A loop-borne phenylalanine stood out at the binding site on the target, a DUF2922 domain-containing protein from Lactobacillaceae. The binder was an antibody Fv, with heavy (HC) and light (LC) chains each numbered sequentially. All structures were models, and effects on binding were predicted from them rather than measured.

Target: MAKKVLKLVFKNAKEKSKMITIADPKEGLSKEVVQESMTKIAATKAFTKDEVVLYDSVDSAKYYTTQADEIFDNEAE

Starting design: VH: QVQLQESGPGLVKPSETLSLTCTVSGSSLDIYFWHWVRQPPGKGLEGLGVILPGGLPFYNSALMSRVTISKDNSKSQVSLKMSSLTAADTAVYYCARNYLPRGIDVWGQGTTVTVSS VL: DIQMTQSPSSLSASLGDRVTISCSASQGIDGDLNWYQQKPDGTVKLLIYYADDLESGVPSRFSGSGSGTDYTLTISSLQPEDIATYYCQQEDVIPYTFGGGTKLEIK

This is the structural model for those sequences.
Amino acid sequence: MAKKVLKLVFKNAKEKSKMITIADPKEGLSKEVVQESMTKIAATKAFTKDEVVLYDSVDSAKYYTTQADEIFDNEAE
Amino acid sequence: QVQLQESGPGLVKPSETLSLTCTVSGSSLDIYFWHWVRQPPGKGLEGLGVILPGGLPFYNSALMSRVTISKDNSKSQVSLKMSSLTAADTAVYYCARNYLPRGIDVWGQGTTVTVSS
Amino acid sequence: DIQMTQSPSSLSASLGDRVTISCSASQGIDGDLNWYQQKPDGTVKLLIYYADDLESGVPSRFSGSGSGTDYTLTISSLQPEDIATYYCQQEDVIPYTFGGGTKLEIK
Repeated sequence: MAKKVLKLVFKNAKEKSKMITIADPKEGLSKEVVQESMTKIAATKAFTKDEVVLYDSVDSAKYYTTQADEIFDNEAE
Repeated sequence: QVQLQESGPGLVKPSETLSLTCTVSGSSLDIYFWHWVRQPPGKGLEGLGVILPGGLPFYNSALMSRVTISKDNSKSQVSLKMSSLTAADTAVYYCARNYLPRGIDVWGQGTTVTVSS
Repeated sequence: DIQMTQSPSSLSASLGDRVTISCSASQGIDGDLNWYQQKPDGTVKLLIYYADDLESGVPSRFSGSGSGTDYTLTISSLQPEDIATYYCQQEDVIPYTFGGGTKLEIK
């Protein structure tokens, strides 16, 4: 079974990555809609922790897929 | 002073679609995350979904086939639609403002929705 | 989705007691943990965000701690107005999910 997440990747004010992660995202998200949303978040400069702006600039948005294929399961009874 | 006011029908029938509107005063819609959260009688809070700046919505995975969240910046409104209602959807429904990553700082009063024949 | 487990589900304590409520996440949430108070009339308010940052206007007897998967809300000296149900919520992965709640009663 494959698990899919969407990661909206920003850089904080210290140039470290900060992500907004979405589990089980709907498919078919347009680049334009995602990029506009992320741009608006970064433009606020209002999301801070310990005086560091967390969502300072837009970096990327990506789907991340993890899959596990069972060989055996001793708990299956 | 920020106010969130939910409005919609208090009683709806099974299999119908719930439509709720949250009217926002004293706040821009554009720079915040907006949530719908519900609470069935005697039970805990359940997030239904969130809509991000720019109108990008995300949903609770168990409900995502039935839930739509949208916003209309010009009317200062956030909306919830939920299809295929059952009695299990009886709850108080809240709209809420999320100052991410800083928690939900403004909550509506909640509106009671009863799903019954 | 991330499962949030609160314990205890209900709690009875005397005025002036130190009260501790626990919240456990099904995976690490990197301190993205909030606490809410819901009064008996249904009114909900934010108490703590980022695990340990106190929301403006919240009494200093409330504090939060924790990291990774395990988080704690503490009321240092229980007051009568603290009768409420308390919820944790993770804000690490959308959908943001709540714990089952802890109903706090006096006595």

Each mutant was made from, and compared with, the best design so far, termed the working design.

## Mutant 1

HC Tyr59→Phe + HC Leu100→Ile was expected to leave affinity about the same. In CDR-H2, Phe59 lay against target Lys26 as tyrosine had, without the hydroxyl. In CDR-H3, Ile100 lost leucine's contact with target Ile20 and only grazed target Phe47 and Tyr55. Neither replacement was kept.

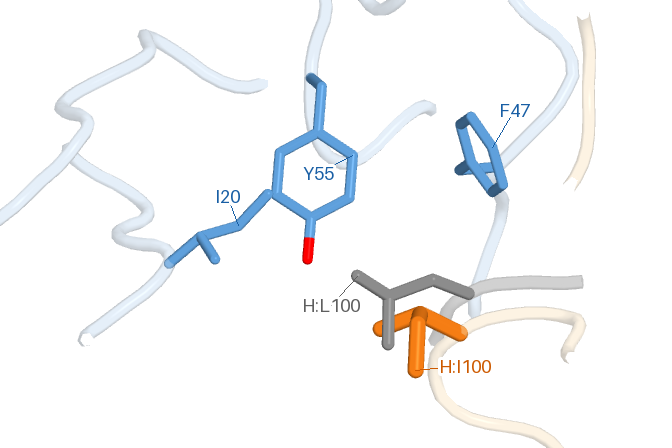
HC Leu100→Ile, with the old side chain in gray, the new one in orange and target Ile20, Phe47 and Tyr55 in blue. These views use one predicted model apiece and draw its polar contacts as dashes; the text counts only contacts that most of the models share.

## Mutant 2

With HC Ile31→Asp, no real change in affinity was expected. This CDR-H1 isoleucine had rested on target Thr44, which aspartate hardly reached, and framework HC Met64 left target Lys26. Both contacts appeared dispensable, but the replacement was not retained.

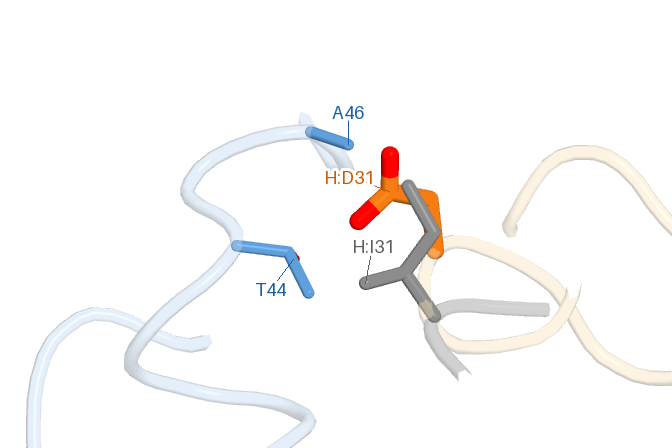
HC Ile31→Asp beside target Thr44 and Ala46.

## Mutant 3

HC Leu100→Pro was expected to enhance affinity. Leucine had contacted target Ile20, whereas proline packed against target Phe47. Proline rings pair well with aromatic side chains, and this one, next to HC Pro101, may also have stiffened CDR-H3. This mutant became the working design.

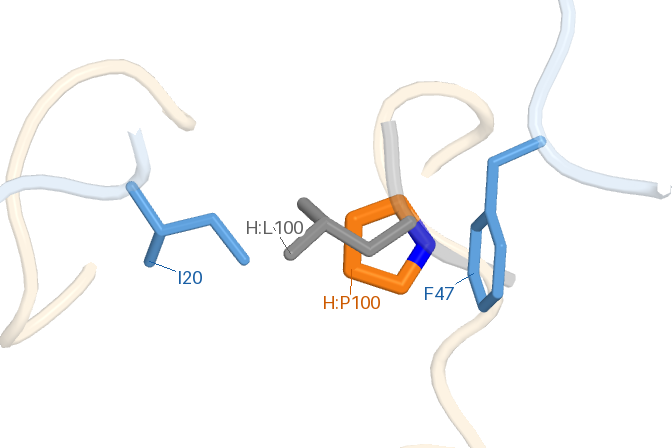
HC Leu100→Pro with target Ile20 and Phe47.

## Mutant 4

HC Phe33→Met + HC Leu56→Tyr + LC Tyr50→Asp was expected to reduce affinity sharply. HC Met33 in CDR-H1 touched target Ile20 in place of Ile41 and Phe47. HC Tyr56 in CDR-H2 kept target Val33 but traded Val34 and Ser37 for Leu29, and the backbone hydrogen bond to Ser37 passed from HC Pro53 to Gly54.

In CDR-L2, LC Asp50 replaced packing on target Lys49 with a salt bridge. Disrupted nonpolar packing may have outweighed that charge pair, although no single replacement could be blamed. All were discarded.

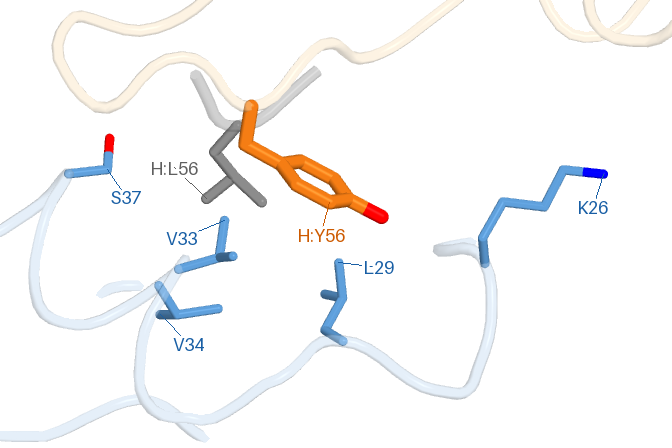
HC Leu56→Tyr among target Lys26, Leu29, Val33, Val34 and Ser37.

## Mutant 5

A large reduction in affinity was expected for HC Leu52→Thr + HC Phe58→Tyr + LC Pro95→Tyr. In CDR-H2, Leu52 had skimmed target Leu8, Ser37 and Ile41, while Phe58 had packed against target Leu6 and Ile22. LC Pro95 in CDR-L3 had just reached target Ala23.

The mutant could not be placed reliably on the target, so its contacts were unknown. Added hydroxyls near nonpolar residues or a reshaped CDR-L3 were possible causes. It was set aside.

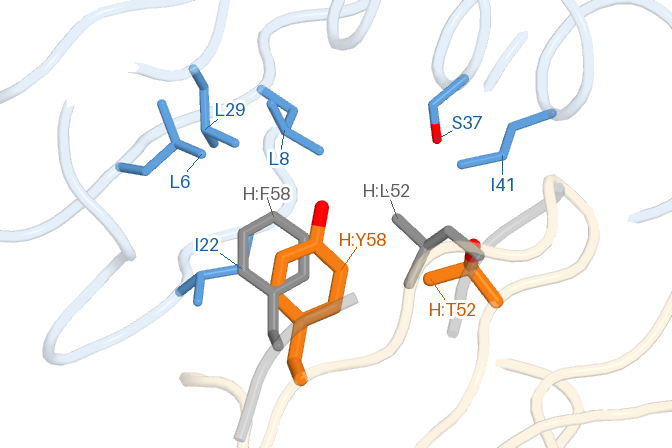
HC Phe58→Tyr and HC Leu52→Thr with target Leu6, Leu8, Ile22, Leu29, Ser37 and Ile41.

## Mutant 6

On its own, HC Phe58→Tyr was expected to reduce affinity. Tyrosine kept target Ile22 but lost Leu6. HC Leu56 also left target Ser37, while HC Tyr99 gained packing and a hydrogen bond at target Ile41 and stopped packing on Ala46. The hydroxyl probably suited the nonpolar strand surface poorly, and phenylalanine stayed.

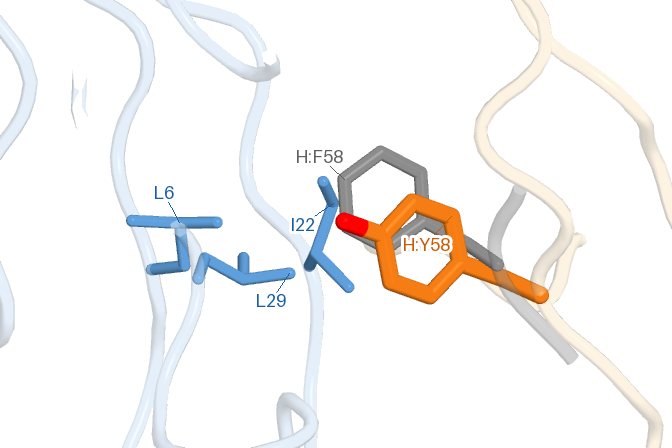
HC Phe58→Tyr near target Leu6, Ile22 and Leu29.

## Mutant 7

Enhanced affinity was expected from HC Tyr32→Phe + HC Tyr99→Val + LC Asp32→Glu. HC Val99 in CDR-H3 kept target Phe47 but gave up tyrosine's packing and hydrogen bond to the backbone at target Ala46. HC Phe32 in CDR-H1 brushed both residues, where tyrosine had made no stable contact, and HC Leu52 settled against target Ile41.

Neither acid at LC position 32, in CDR-L1, held a contact in these models. Less polar surroundings may have suited target Phe47, but the contributions could not be separated. All three replacements entered the working design.

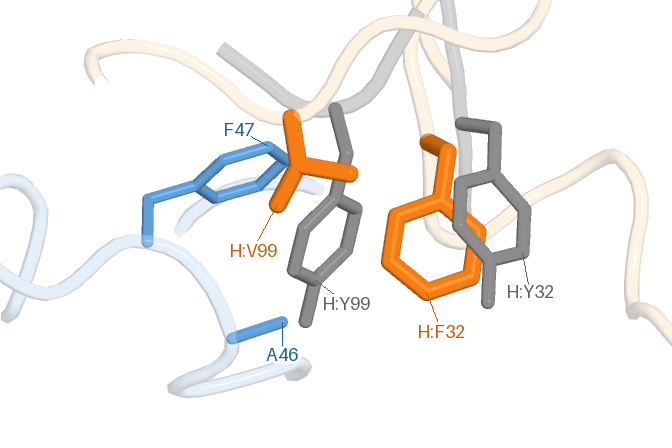
HC Tyr99→Val and HC Tyr32→Phe beside target Ala46 and Phe47.

## Mutant 8

In the new background, HC Ile31→Asp was expected to have little effect on affinity. Aspartate now maintained the packing on target Thr44, and HC Pro53 gained target Lys40. The position again seemed to tolerate a charge, and isoleucine remained.

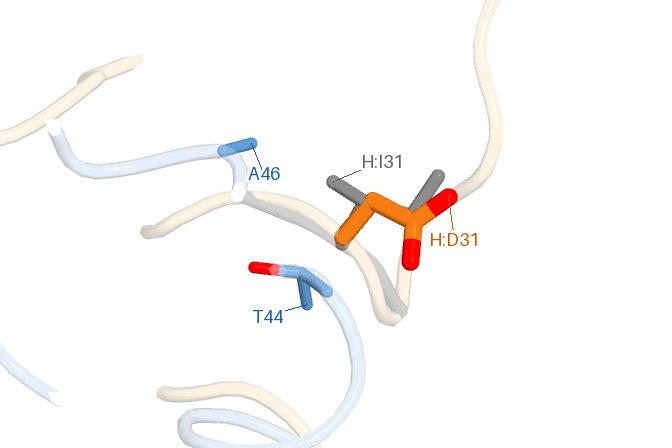
HC Ile31→Asp with target Thr44 and Ala46.

## Mutant 9

HC Leu52→Ile + HC Asn98→Arg + LC Ile94→Phe left the expected affinity essentially unchanged. HC Ile52 contacted target Ser37 instead of Ile41, and neither residue at HC position 98 engaged the target consistently. In CDR-L3, LC Phe94 preserved the packing on target Ile22 and the hydrogen bonds with Thr21 and Ala23. These bonds joined backbone to backbone, which probably explained their survival. Nothing was carried forward.

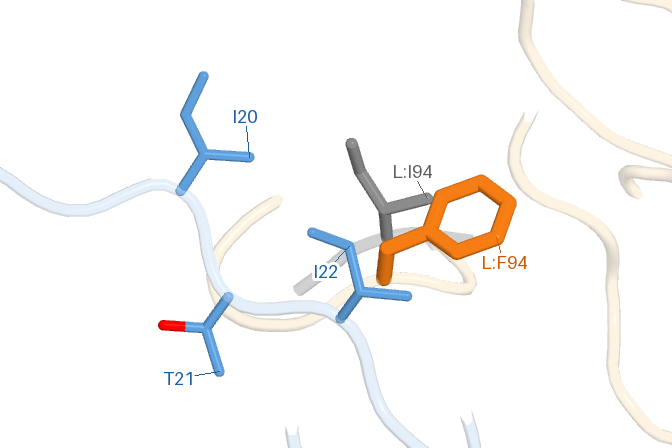
LC Ile94→Phe alongside target Ile20, Thr21 and Ile22.

## Mutant 10

For HC Asp30→Ser + LC Asp92→Gly, similar affinity was expected. Serine in CDR-H1 lost both the packing and the salt bridge with target Lys40, while glycine in CDR-L3, like aspartate, scarcely touched target Thr21. The bridge may have contributed little, as is common for solvent-exposed charge pairs. The working design stood.

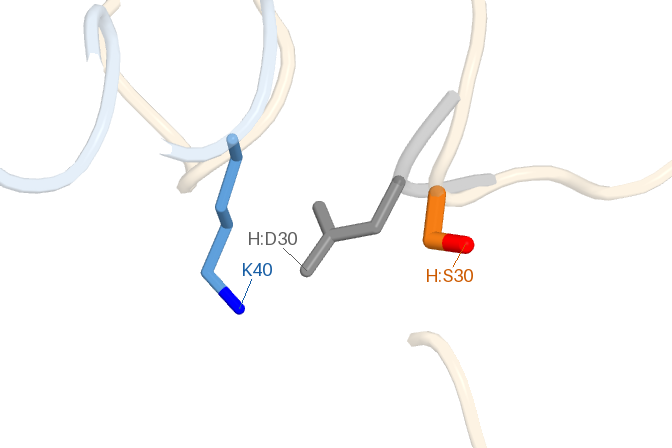
HC Asp30→Ser next to target Lys40.

## Mutant 11

HC Pro53→Tyr + HC Val99→Leu was expected neither to enhance nor to reduce affinity appreciably. Tyr53 spread across target Lys40, Ile41 and Thr44, but lacked the backbone hydrogen bond to Ser37, and HC Asp30 lost its salt bridge. HC Leu99 still met target Phe47. Gains and losses may have cancelled, and the pair was dropped.

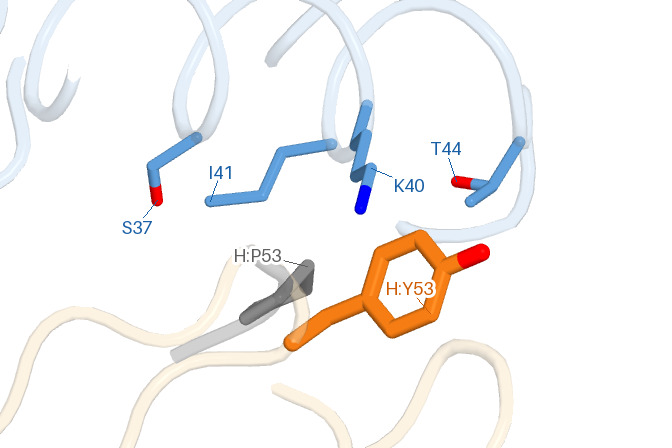
HC Pro53→Tyr with target Ser37, Lys40, Ile41 and Thr44.

## Mutant 12

Reduced affinity was expected after HC Pro100→Val. Like isoleucine earlier, valine made only glancing contact with target Phe47 and Tyr55, and neighbouring HC Val99 lost its packing on Phe47 too. This suggested that proline both supplied a contact and positioned the loop, so it was kept.

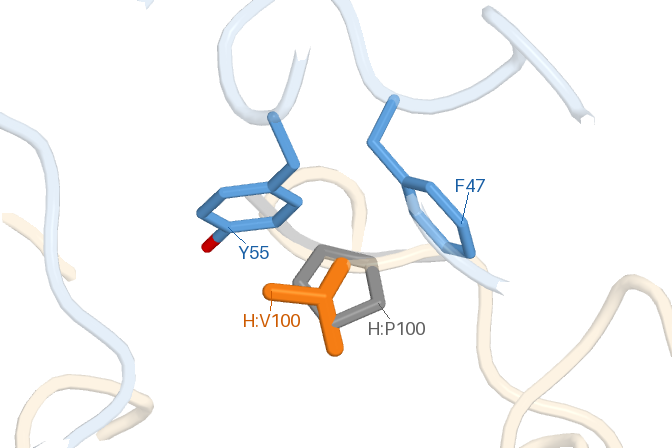
HC Pro100→Val near target Phe47 and Tyr55.

## Mutant 13

HC Leu52→Val made little difference to the expected affinity. The shorter side chain still reached target Ile41. HC Phe33 lost that residue, but HC Leu56 gained a backbone hydrogen bond to target Ser37. A smaller aliphatic residue thus seemed adequate here, although it was not adopted.

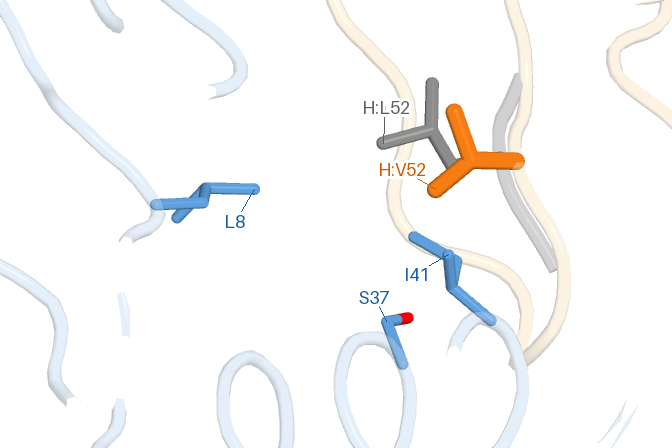
HC Leu52→Val with target Leu8, Ser37 and Ile41.

## Mutant 14

HC Arg102→Lys + LC Asp92→Asn was expected to enhance affinity. Before and after, HC position 102 in CDR-H3 only brushed target Thr48, and LC position 92 only brushed target Thr21. The pair removed a negative charge, but the contacts did not account for the gain. Both replacements joined the working design.

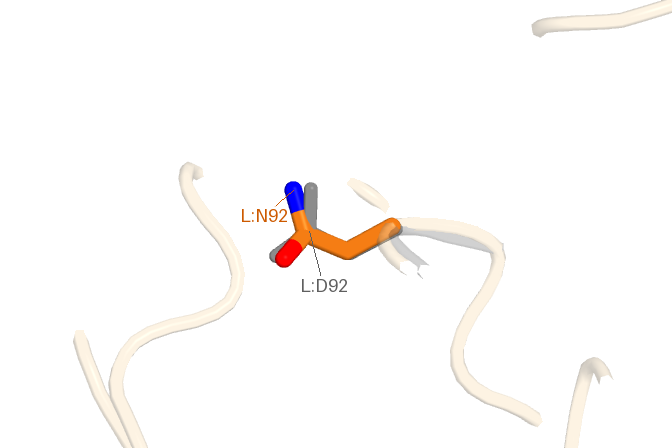
LC Asp92→Asn, with no target residue close enough to be drawn.

## Mutant 15

With HC Phe58→Leu + LC Tyr50→Ile, affinity was expected to hold steady. LC Ile50 still lay against target Lys49, although LC Asp53 lost its salt bridge to that lysine. HC Leu58 kept target Ile22 and lost Leu6, as tyrosine had. Polarity may therefore have explained tyrosine's penalty better than the missing contact, though the second replacement here left this uncertain. The pair was not kept.

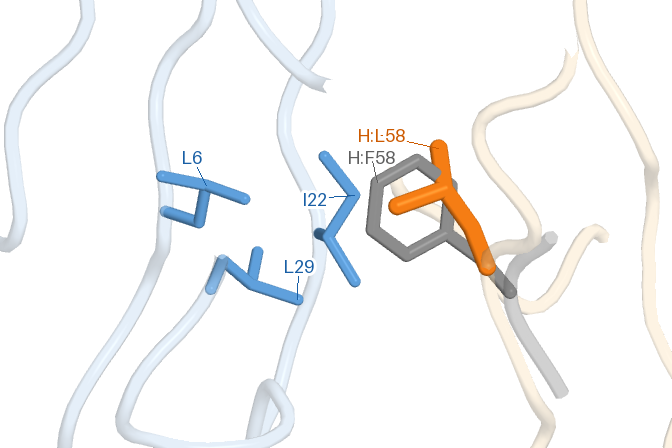
HC Phe58→Leu near target Leu6, Ile22 and Leu29.

## Final design

Mutant 14 was the best overall, with a confidently modelled interface and an expected affinity far above that of the starting design. It carried HC Tyr32→Phe + HC Tyr99→Val + HC Leu100→Pro + HC Arg102→Lys + LC Asp32→Glu + LC Asp92→Asn.

Final sequence: VH: QVQLQESGPGLVKPSETLSLTCTVSGSSLDIFFWHWVRQPPGKGLEGLGVILPGGLPFYNSALMSRVTISKDNSKSQVSLKMSSLTAADTAVYYCARNVPPKGIDVWGQGTTVTVSS VL: DIQMTQSPSSLSASLGDRVTISCSASQGIDGELNWYQQKPDGTVKLLIYYADDLESGVPSRFSGSGSGTDYTLTISSLQPEDIATYYCQQENVIPYTFGGGTKLEIK

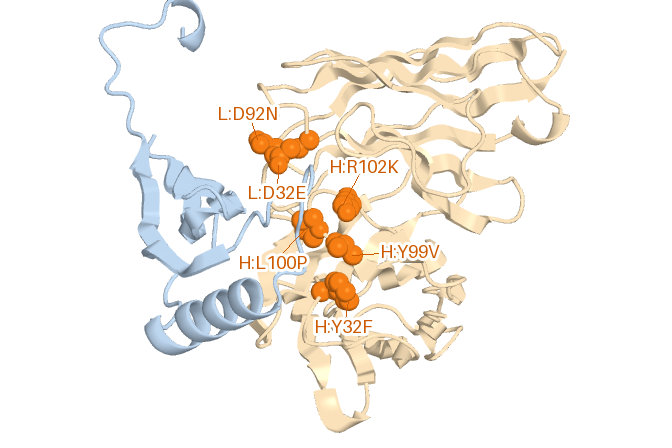
The final complex, with the target in pale blue, the binder in pale orange and side chains differing from the start as orange spheres.

## What the predictions favored

The predictions favored nonpolar packing around target Phe47, from HC Phe33, a small aliphatic residue at HC 99 and, most clearly, proline at HC 100. HC Phe33, Leu52, Pro53 and Leu56 covered the helical surface from target Val34 to Ile41. HC 58 called for a nonpolar side chain against target Ile22, while LC 94 paired its backbone with target Thr21 and Ala23 and accepted isoleucine or phenylalanine.

In the final model, HC Asp30, LC Glu32 and LC Asp53 formed salt bridges with target Lys40, Lys18 and Lys49, respectively, although those to Lys40 and Lys49 seemed expendable. The predictions argued against tyrosine at HC 58 and against giving up proline at HC 100. They also disfavored, as combinations, HC Met33 + HC Tyr56 + LC Asp50 and HC Thr52 + HC Tyr58 + LC Tyr95.